Biochemist: The target is Peptidase M15, from bacteria: MLESDFWEFIEYFKQQEFDCKCGCNTNNISEKLVRQLNNARFISGYSFKINSACRCENHNVSVGGSLDSSHKKGLAVDIAVVNSDMRYSILSTLIECGFSRIGIYKNFIHVDIDDDKPQDVIWYK

The starting nanobody, numbered sequentially along its chain, is: EVQLVESGGRLVRTGGSLRLSCAASGYTFRNYIYGWFRQAPGKEREVVAAIYSGRDRTWYADSVKGRFTISRDNAKNTVYLQMNSLKPEDTAVYYCARLTNLGGFILSASGYDYWGQGTQVTVSS

Here is the predicted structure of the unmutated complex.
């Protein structure tokens, strides 16, 4: 869990937004990921609603996550997207901020900084 | 080589106005964040305003909101700080800085990797 001093430098997010959604209080979110998201939020001008971030093992299984899910490592977030303008602005901003792993889904964009996986990829489902 | 050169600092009276300029030379800057910082005697450098050169996205410290305006002219590779309604507490050396890695801290001097030499602003009673 990141120190309170770190969050003083984060303008657009609070620590609890990255908690596991099952209520277990798991929050192993990466400092680097939060910094990059904060900058992406600044540049895009959209509020980012975090649908999913950290996942404990049980929650990851319950949502159908893979065994090697980047969410379990605290290296991934899913950002809600409700229309095409929002999707375009968030996607383009994530690329500008140097994210190299982006998944496009019907109602959200997945982004991660997992160096153990293929880089410079965009996928869709 | 990236260089930032500030100009425009001088002595002004309380209530006066002043415009600072920061000329950037070297590589094109459309994908960078620029910040204005200030340092009063015996104090740490503090962020005053920030701008993303690729879009119209700005940020201001509470102490200067409504009085200061950060802007840019991409054709001249220049960032400006328009300072209105100046107060004695605005007296400081003002620095222009560039955040090259868009994963760095926007609101901390530690996030910025290129700095100008500084320009003195003195506001008299």
């Amino acid at each position: 869990m990141l120190e309170s001093d770190f969050w003083e430098f984060i303008e657009y997010f609070k620590q609890q937004e990255f908690d596991c959604k099952c209520g277990c209080n798991t929050n192993n979110i990466s400092e680097k990921l939060v910094r990059q998201l904060n900058n992406a939020r600044f540049i895009s001008g959209y509020s980012f609603k975090i649908n999913s971030a950290c996942r404990c093992e049980n929650h990851n299984v319950s949502v159908g996550g893979s065994l090697d899910s980047s969410h379990k490592k605290g290296l991934a977030v899913d950002i809600a997207v409700v229309n095409s303008d929002m999707r375009y602005s968030i996607l383009s901003t994530l690329i500008e901020c140097g994210f190299s792993r982006i998944g496009i889904y019907k109602n959200f964009i997945h982004v991660d900084i997992d160096d153990d996986k293929p880089q410079d990829v965009i996928w869709y489902k | 080589e990236v260089q930032l050169v500030e100009s425009g600092g001088r002595l002004v009276r309380t209530g006066g106005s002043l415009r600072l300029s920061c000329a950037a030379s070297g590589y094109t800057f459309r994908n960078y964040i620029y910040g204005w910082f200030r340092q009063a005697p015996g104090k740490e450098r503090e962020v005053v305003a920030a701008i993303y050169s690729g879009r119209d996205r700005t940020w201001y410290a509470d102490s200067v909101k409504g009085r200061f305006t950060i802007s840019r002219d991409n054709a001249k590779n220049t960032v400006y700080l328009q300072m209105n309604s100046l107060k004695p507490e605005d007296t400081a050396v003002y620095y222009c800085a560039r955040l090259t890695n868009l994963g760095g801290f926007i609101l901390s001097a530690s996030g910025y990797d290129y700095w100008g030499q500084g320009t003195q602003v003195t506001v008299s009673s």

Structural biologist: All the structures and outcomes here come from computation, not experiment.

Biochemist: How do Y52W and R57S, both in CDR2, affect binding strength?

Structural biologist: Predicted strength is essentially unaffected, so the starting design remains the incumbent. The binder's Trp52 adds contact with target Phe42 but lacks tyrosine's hydrogen bond to Glu96. Ser57 bonds to the target backbone at Phe42 and Ile43, where arginine used Ile43 and Ser44. Gains and losses may cancel.

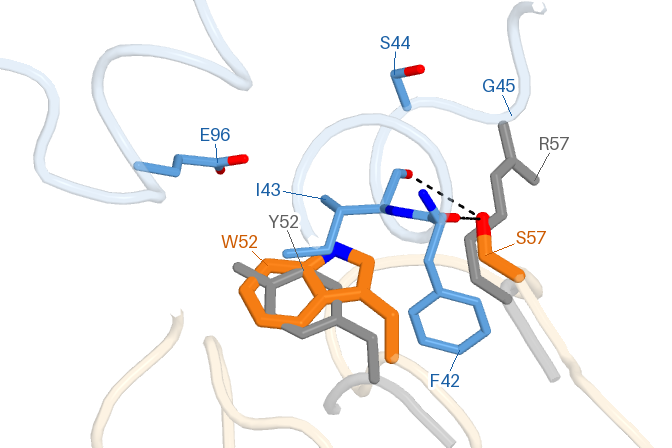
Y52W and R57S near target Phe42, Ile43 and Glu96, with old side chains gray, new ones orange and target residues blue. The close-ups each come from a single predicted structure, whose polar contacts are dashed; the text counts only contacts that most of the models share.

Biochemist: Is the version with R55L and R57S a better binder than the incumbent?

Structural biologist: No, they are predicted to be on par. Leucine gives up Arg55's salt bridge to target Glu96 and hydrogen bonds to Ser92 and Thr93, and only grazes Ile43. The binder's Ser57 bonds to target Phe42's backbone, and its Ile33 gains contact with target Ile43, perhaps compensating.

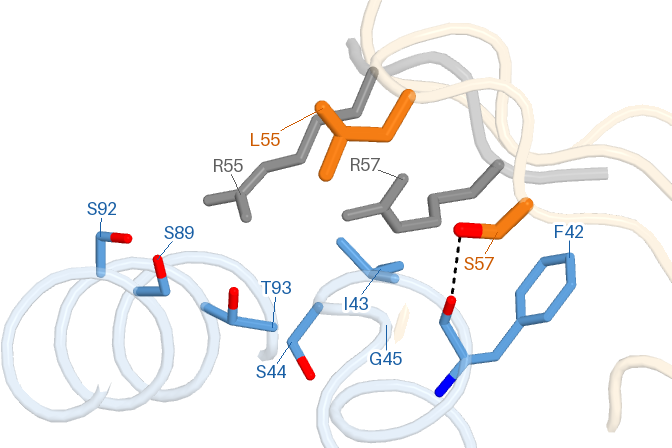
R55L and R57S beside target Phe42, Ile43, Ser92 and Thr93.

Biochemist: After R55I and R57Y, how well does it bind?

Structural biologist: Less well, by prediction. Both arginines made hydrogen bonds around target Ile43, and these stiffer replacements may fit poorly there. The variant cannot be placed reliably, so that is conjecture.

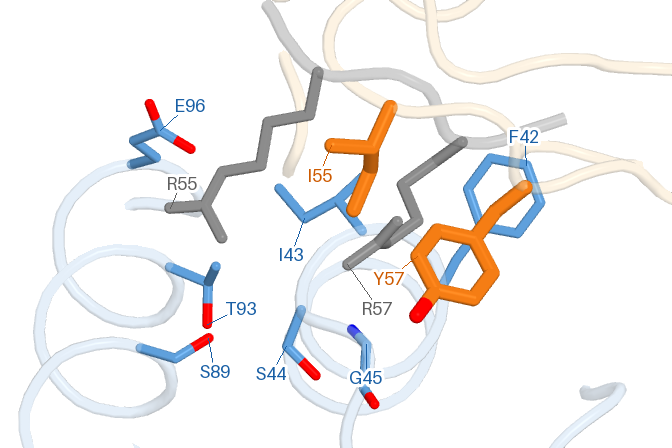
R55I and R57Y around target Phe42, Ile43 and Glu96.

Biochemist: R55S, with L102Y in CDR3: gain, loss, or wash?

Structural biologist: A predicted wash. Ser55 makes no lasting target contact, again suggesting that arginine's salt bridge is dispensable. Tyr102, like leucine, rests against target Cys97 and bonds through its backbone to target Asn39.

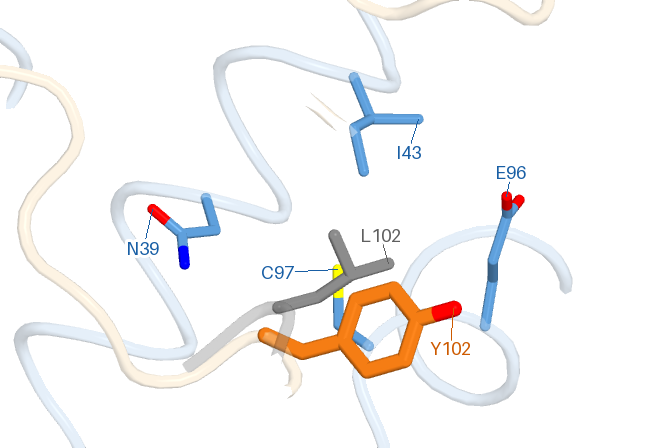
L102Y beside target Asn39 and Cys97.

Biochemist: Is binding lower or higher after G103R and G104K in CDR3?

Structural biologist: Neither; computed binding is essentially the same, and the start stays. Both positions keep their backbone bonds, to target Arg35 and Asn39 respectively. Arg103 reaches target Gln36 and Gly98 but also approaches Lys32, where repulsion between positive charges may offset the added contact.

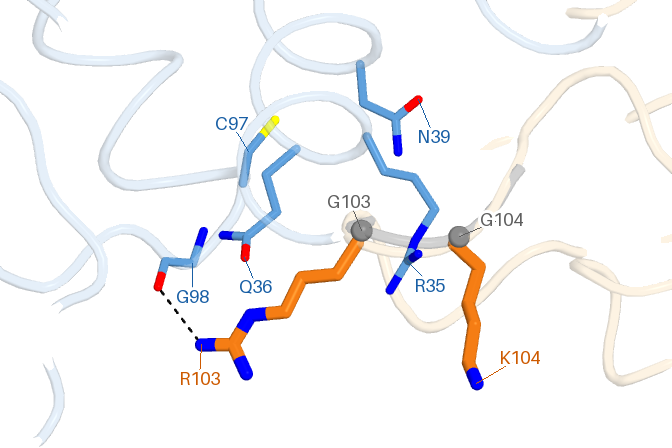
G103R and G104K with target Arg35, Gln36, Asn39 and Gly98.

Biochemist: What is the impact of W59Y and I106T?

Structural biologist: Predicted binding strength falls sharply. The binder's Trp59 in CDR2 and Ile106 in CDR3 both lay against target Phe42, and smaller, more polar residues may cover that ring poorly. No dependable placement emerges to confirm this.

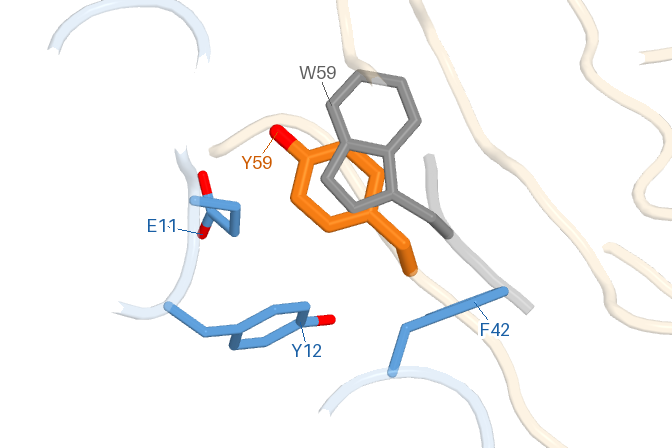
W59Y near target Glu11, Tyr12 and Phe42.

Biochemist: Do A50M in CDR2 and G104K make a better binder?

Structural biologist: Yes, a far better one by prediction, and it becomes the incumbent. Alanine hardly reached target Phe42, whereas the longer, nonpolar Met50 settles against it. Lys104 keeps the backbone bond to target Asn39. Elsewhere, the binder's Arg55 and Trp59 gain hydrogen bonds to target Ser89 and Glu11. Fuller burial of Phe42 is a plausible cause, though neither change is tested alone.

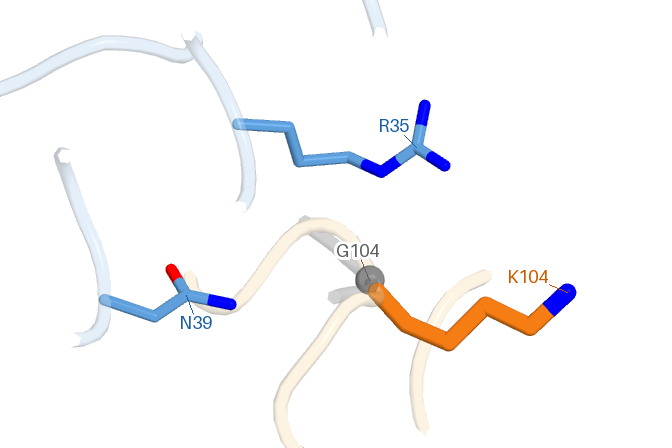
G104K beside target Arg35 and Asn39.

Biochemist: How well does it bind after F105I and I106M in CDR3?

Structural biologist: About as well as before, the predictions say, so neither is kept. Ile105 retains phenylalanine's contacts with target Phe9 and Arg35 but loses Phe6. Met106 adds target Tyr12 to Asn39 and Phe42, while the binder's Met50 comes off Phe42. It looks like an even trade.

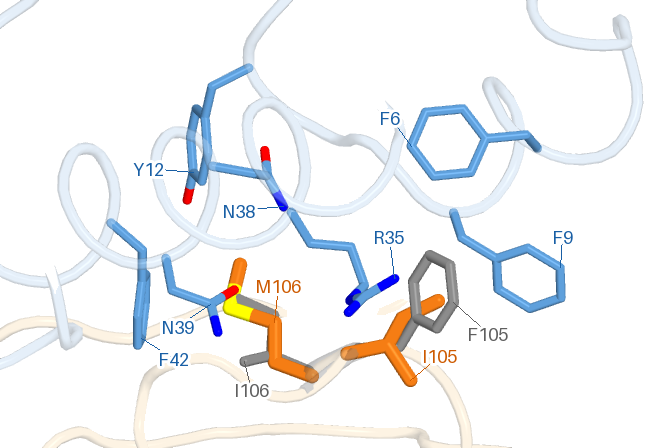
F105I and I106M among target Phe6, Phe9, Tyr12 and Phe42.

Biochemist: A quick check on G103Q and F105W: gain, loss, or wash?

Structural biologist: A predicted gain, and both carry forward. Gln103 keeps glycine's backbone bond to target Arg35 and adds contact with Gln36 and Gly98, without the charge arginine brought. The larger Trp105 holds target Phe6, Phe9 and Arg35 and extends to Ile10 and Glu31. Either change could be responsible.

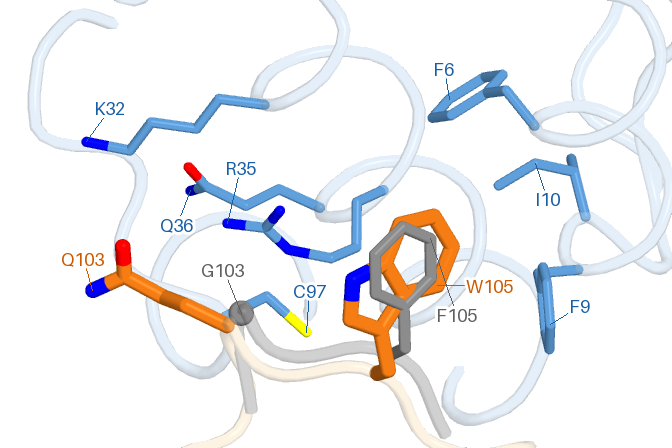
G103Q and F105W with target Phe6, Phe9, Ile10, Arg35 and Gln36.

Biochemist: Is binding lower or higher with T58I and L107P?

Structural biologist: Much lower, as modelled. The binder's Thr58 only brushed target Phe42, and its Leu107 only brushed target Phe9 and Glu11, so those contacts explain little. Proline might distort CDR3, but the variant's position on the target is too uncertain to tell.

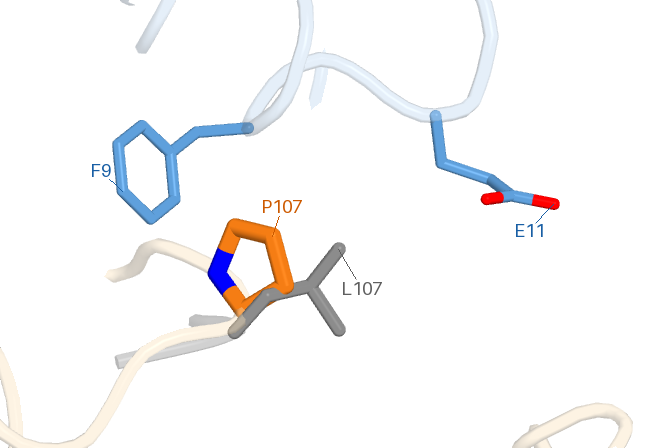
L107P near target Phe9 and Glu11.

Biochemist: What do S53V and W105F do to binding strength?

Structural biologist: Predicted strength increases, making this the incumbent. Position 53 in CDR2 has no stable target contact before or after. Phe105 gives up target Ile10 and Glu31 while keeping Phe6, Phe9 and Arg35. The contacts don't explain the gain, but tryptophan's extra reach appears unnecessary.

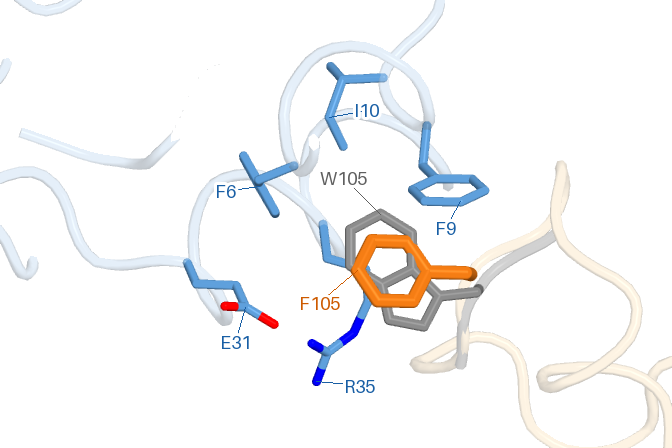
W105F among target Phe6, Phe9, Ile10, Glu31 and Arg35.

Biochemist: Does the version with K104Y and F105N beat the incumbent?

Structural biologist: No, it is predicted to be a poorer binder. Tyr104 makes the same backbone bond to target Asn39 as lysine. Asn105, however, loses target Phe6 and Arg35, keeping only Phe9. A small polar amide probably covers this largely aromatic patch badly.

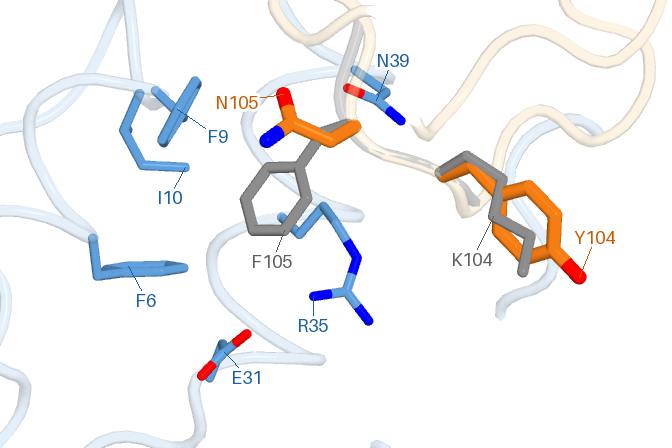
K104Y and F105N near target Phe6, Phe9, Arg35 and Asn39.

Biochemist: After T58M and L107I, how well does it bind?

Structural biologist: It is expected to bind less well. Met58, like threonine, merely skims target Phe42. Ile107 keeps target Phe9 but loses leucine's contact with Glu11, so branching nearer the backbone may suit this spot less.

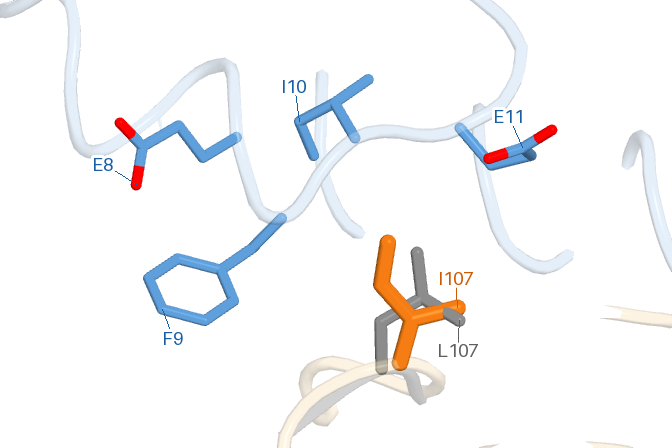
L107I beside target Phe9 and Glu11.

Biochemist: W59S with I106H: gain, loss, or wash?

Structural biologist: A large predicted loss. Ser59 still bonds to target Glu11 and touches Phe42, but no longer lies against Glu11. His106 keeps isoleucine's contacts and adds others, including hydrogen bonds to target Glu11 and Asn39, while the binder's Met50 leaves Phe42. New polar bonds probably cannot replace the nonpolar bulk around that ring.

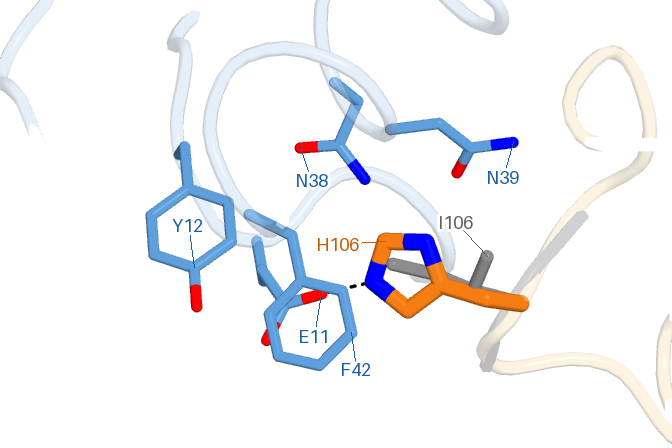
I106H with target Glu11, Asn38, Asn39 and Phe42.

Biochemist: Is binding lower or higher in the round with R57N and F105P?

Structural biologist: Lower, by prediction, so the incumbent stands. Arg57 lay along target Phe42 through Gly45, bonding to the backbone of Ile43 and Ser44; asparagine bonds only to that of Phe42. Pro105 retains target Arg35 but loses Phe6 and Phe9. Both changes shed contacts, and either may contribute.

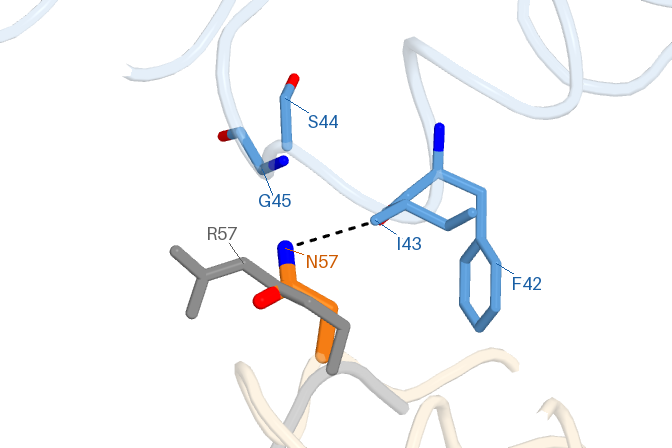
R57N alongside target Phe42, Ile43, Ser44 and Gly45.

Biochemist: Which design comes out best overall?

Structural biologist: The one carrying A50M, S53V, G103Q and G104K. It is predicted to bind far better than the start, with a confidently modelled interface: EVQLVESGGRLVRTGGSLRLSCAASGYTFRNYIYGWFRQAPGKEREVVAMIYVGRDRTWYADSVKGRFTISRDNAKNTVYLQMNSLKPEDTAVYYCARLTNLQKFILSASGYDYWGQGTQVTVSS

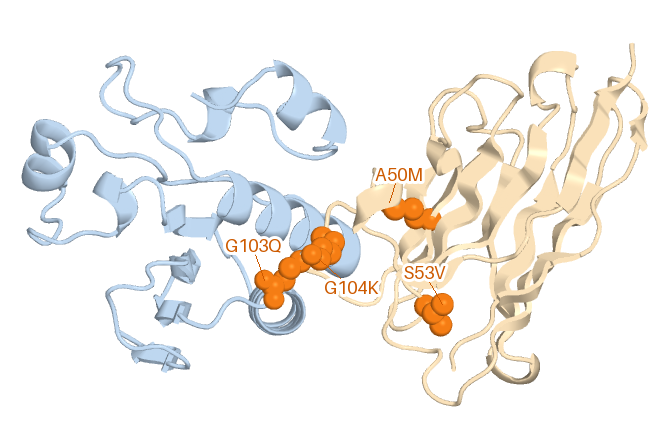
The final complex, with the target pale blue, the binder pale orange and side chains that differ from the start as orange spheres.

Biochemist: What does this target want from a binder?

Structural biologist: The predictions favor nonpolar cover over two patches. Target Phe42 is surrounded by the binder's Ile33, Met50, Tyr52, Trp59 and Ile106. Target Phe6, Phe9 and Arg35 take a sizeable hydrophobic residue at binder position 105, where phenylalanine serves and tryptophan and isoleucine seem tolerated, with Leu107 alongside.

Binder positions 102 to 104 bond through their backbone to target Arg35 and Asn39 and accept several side chains; glutamine at 103 adds contact without charge. Arg55 and Arg57 supply polar contacts, yet some replacements hold level.

The predictions disfavor smaller or more polar residues at 59 and 106 together, asparagine or proline at 105, proline or isoleucine at 107, and Ile55 with Tyr57. Since every round pairs two changes, these preferences for individual positions remain inferences.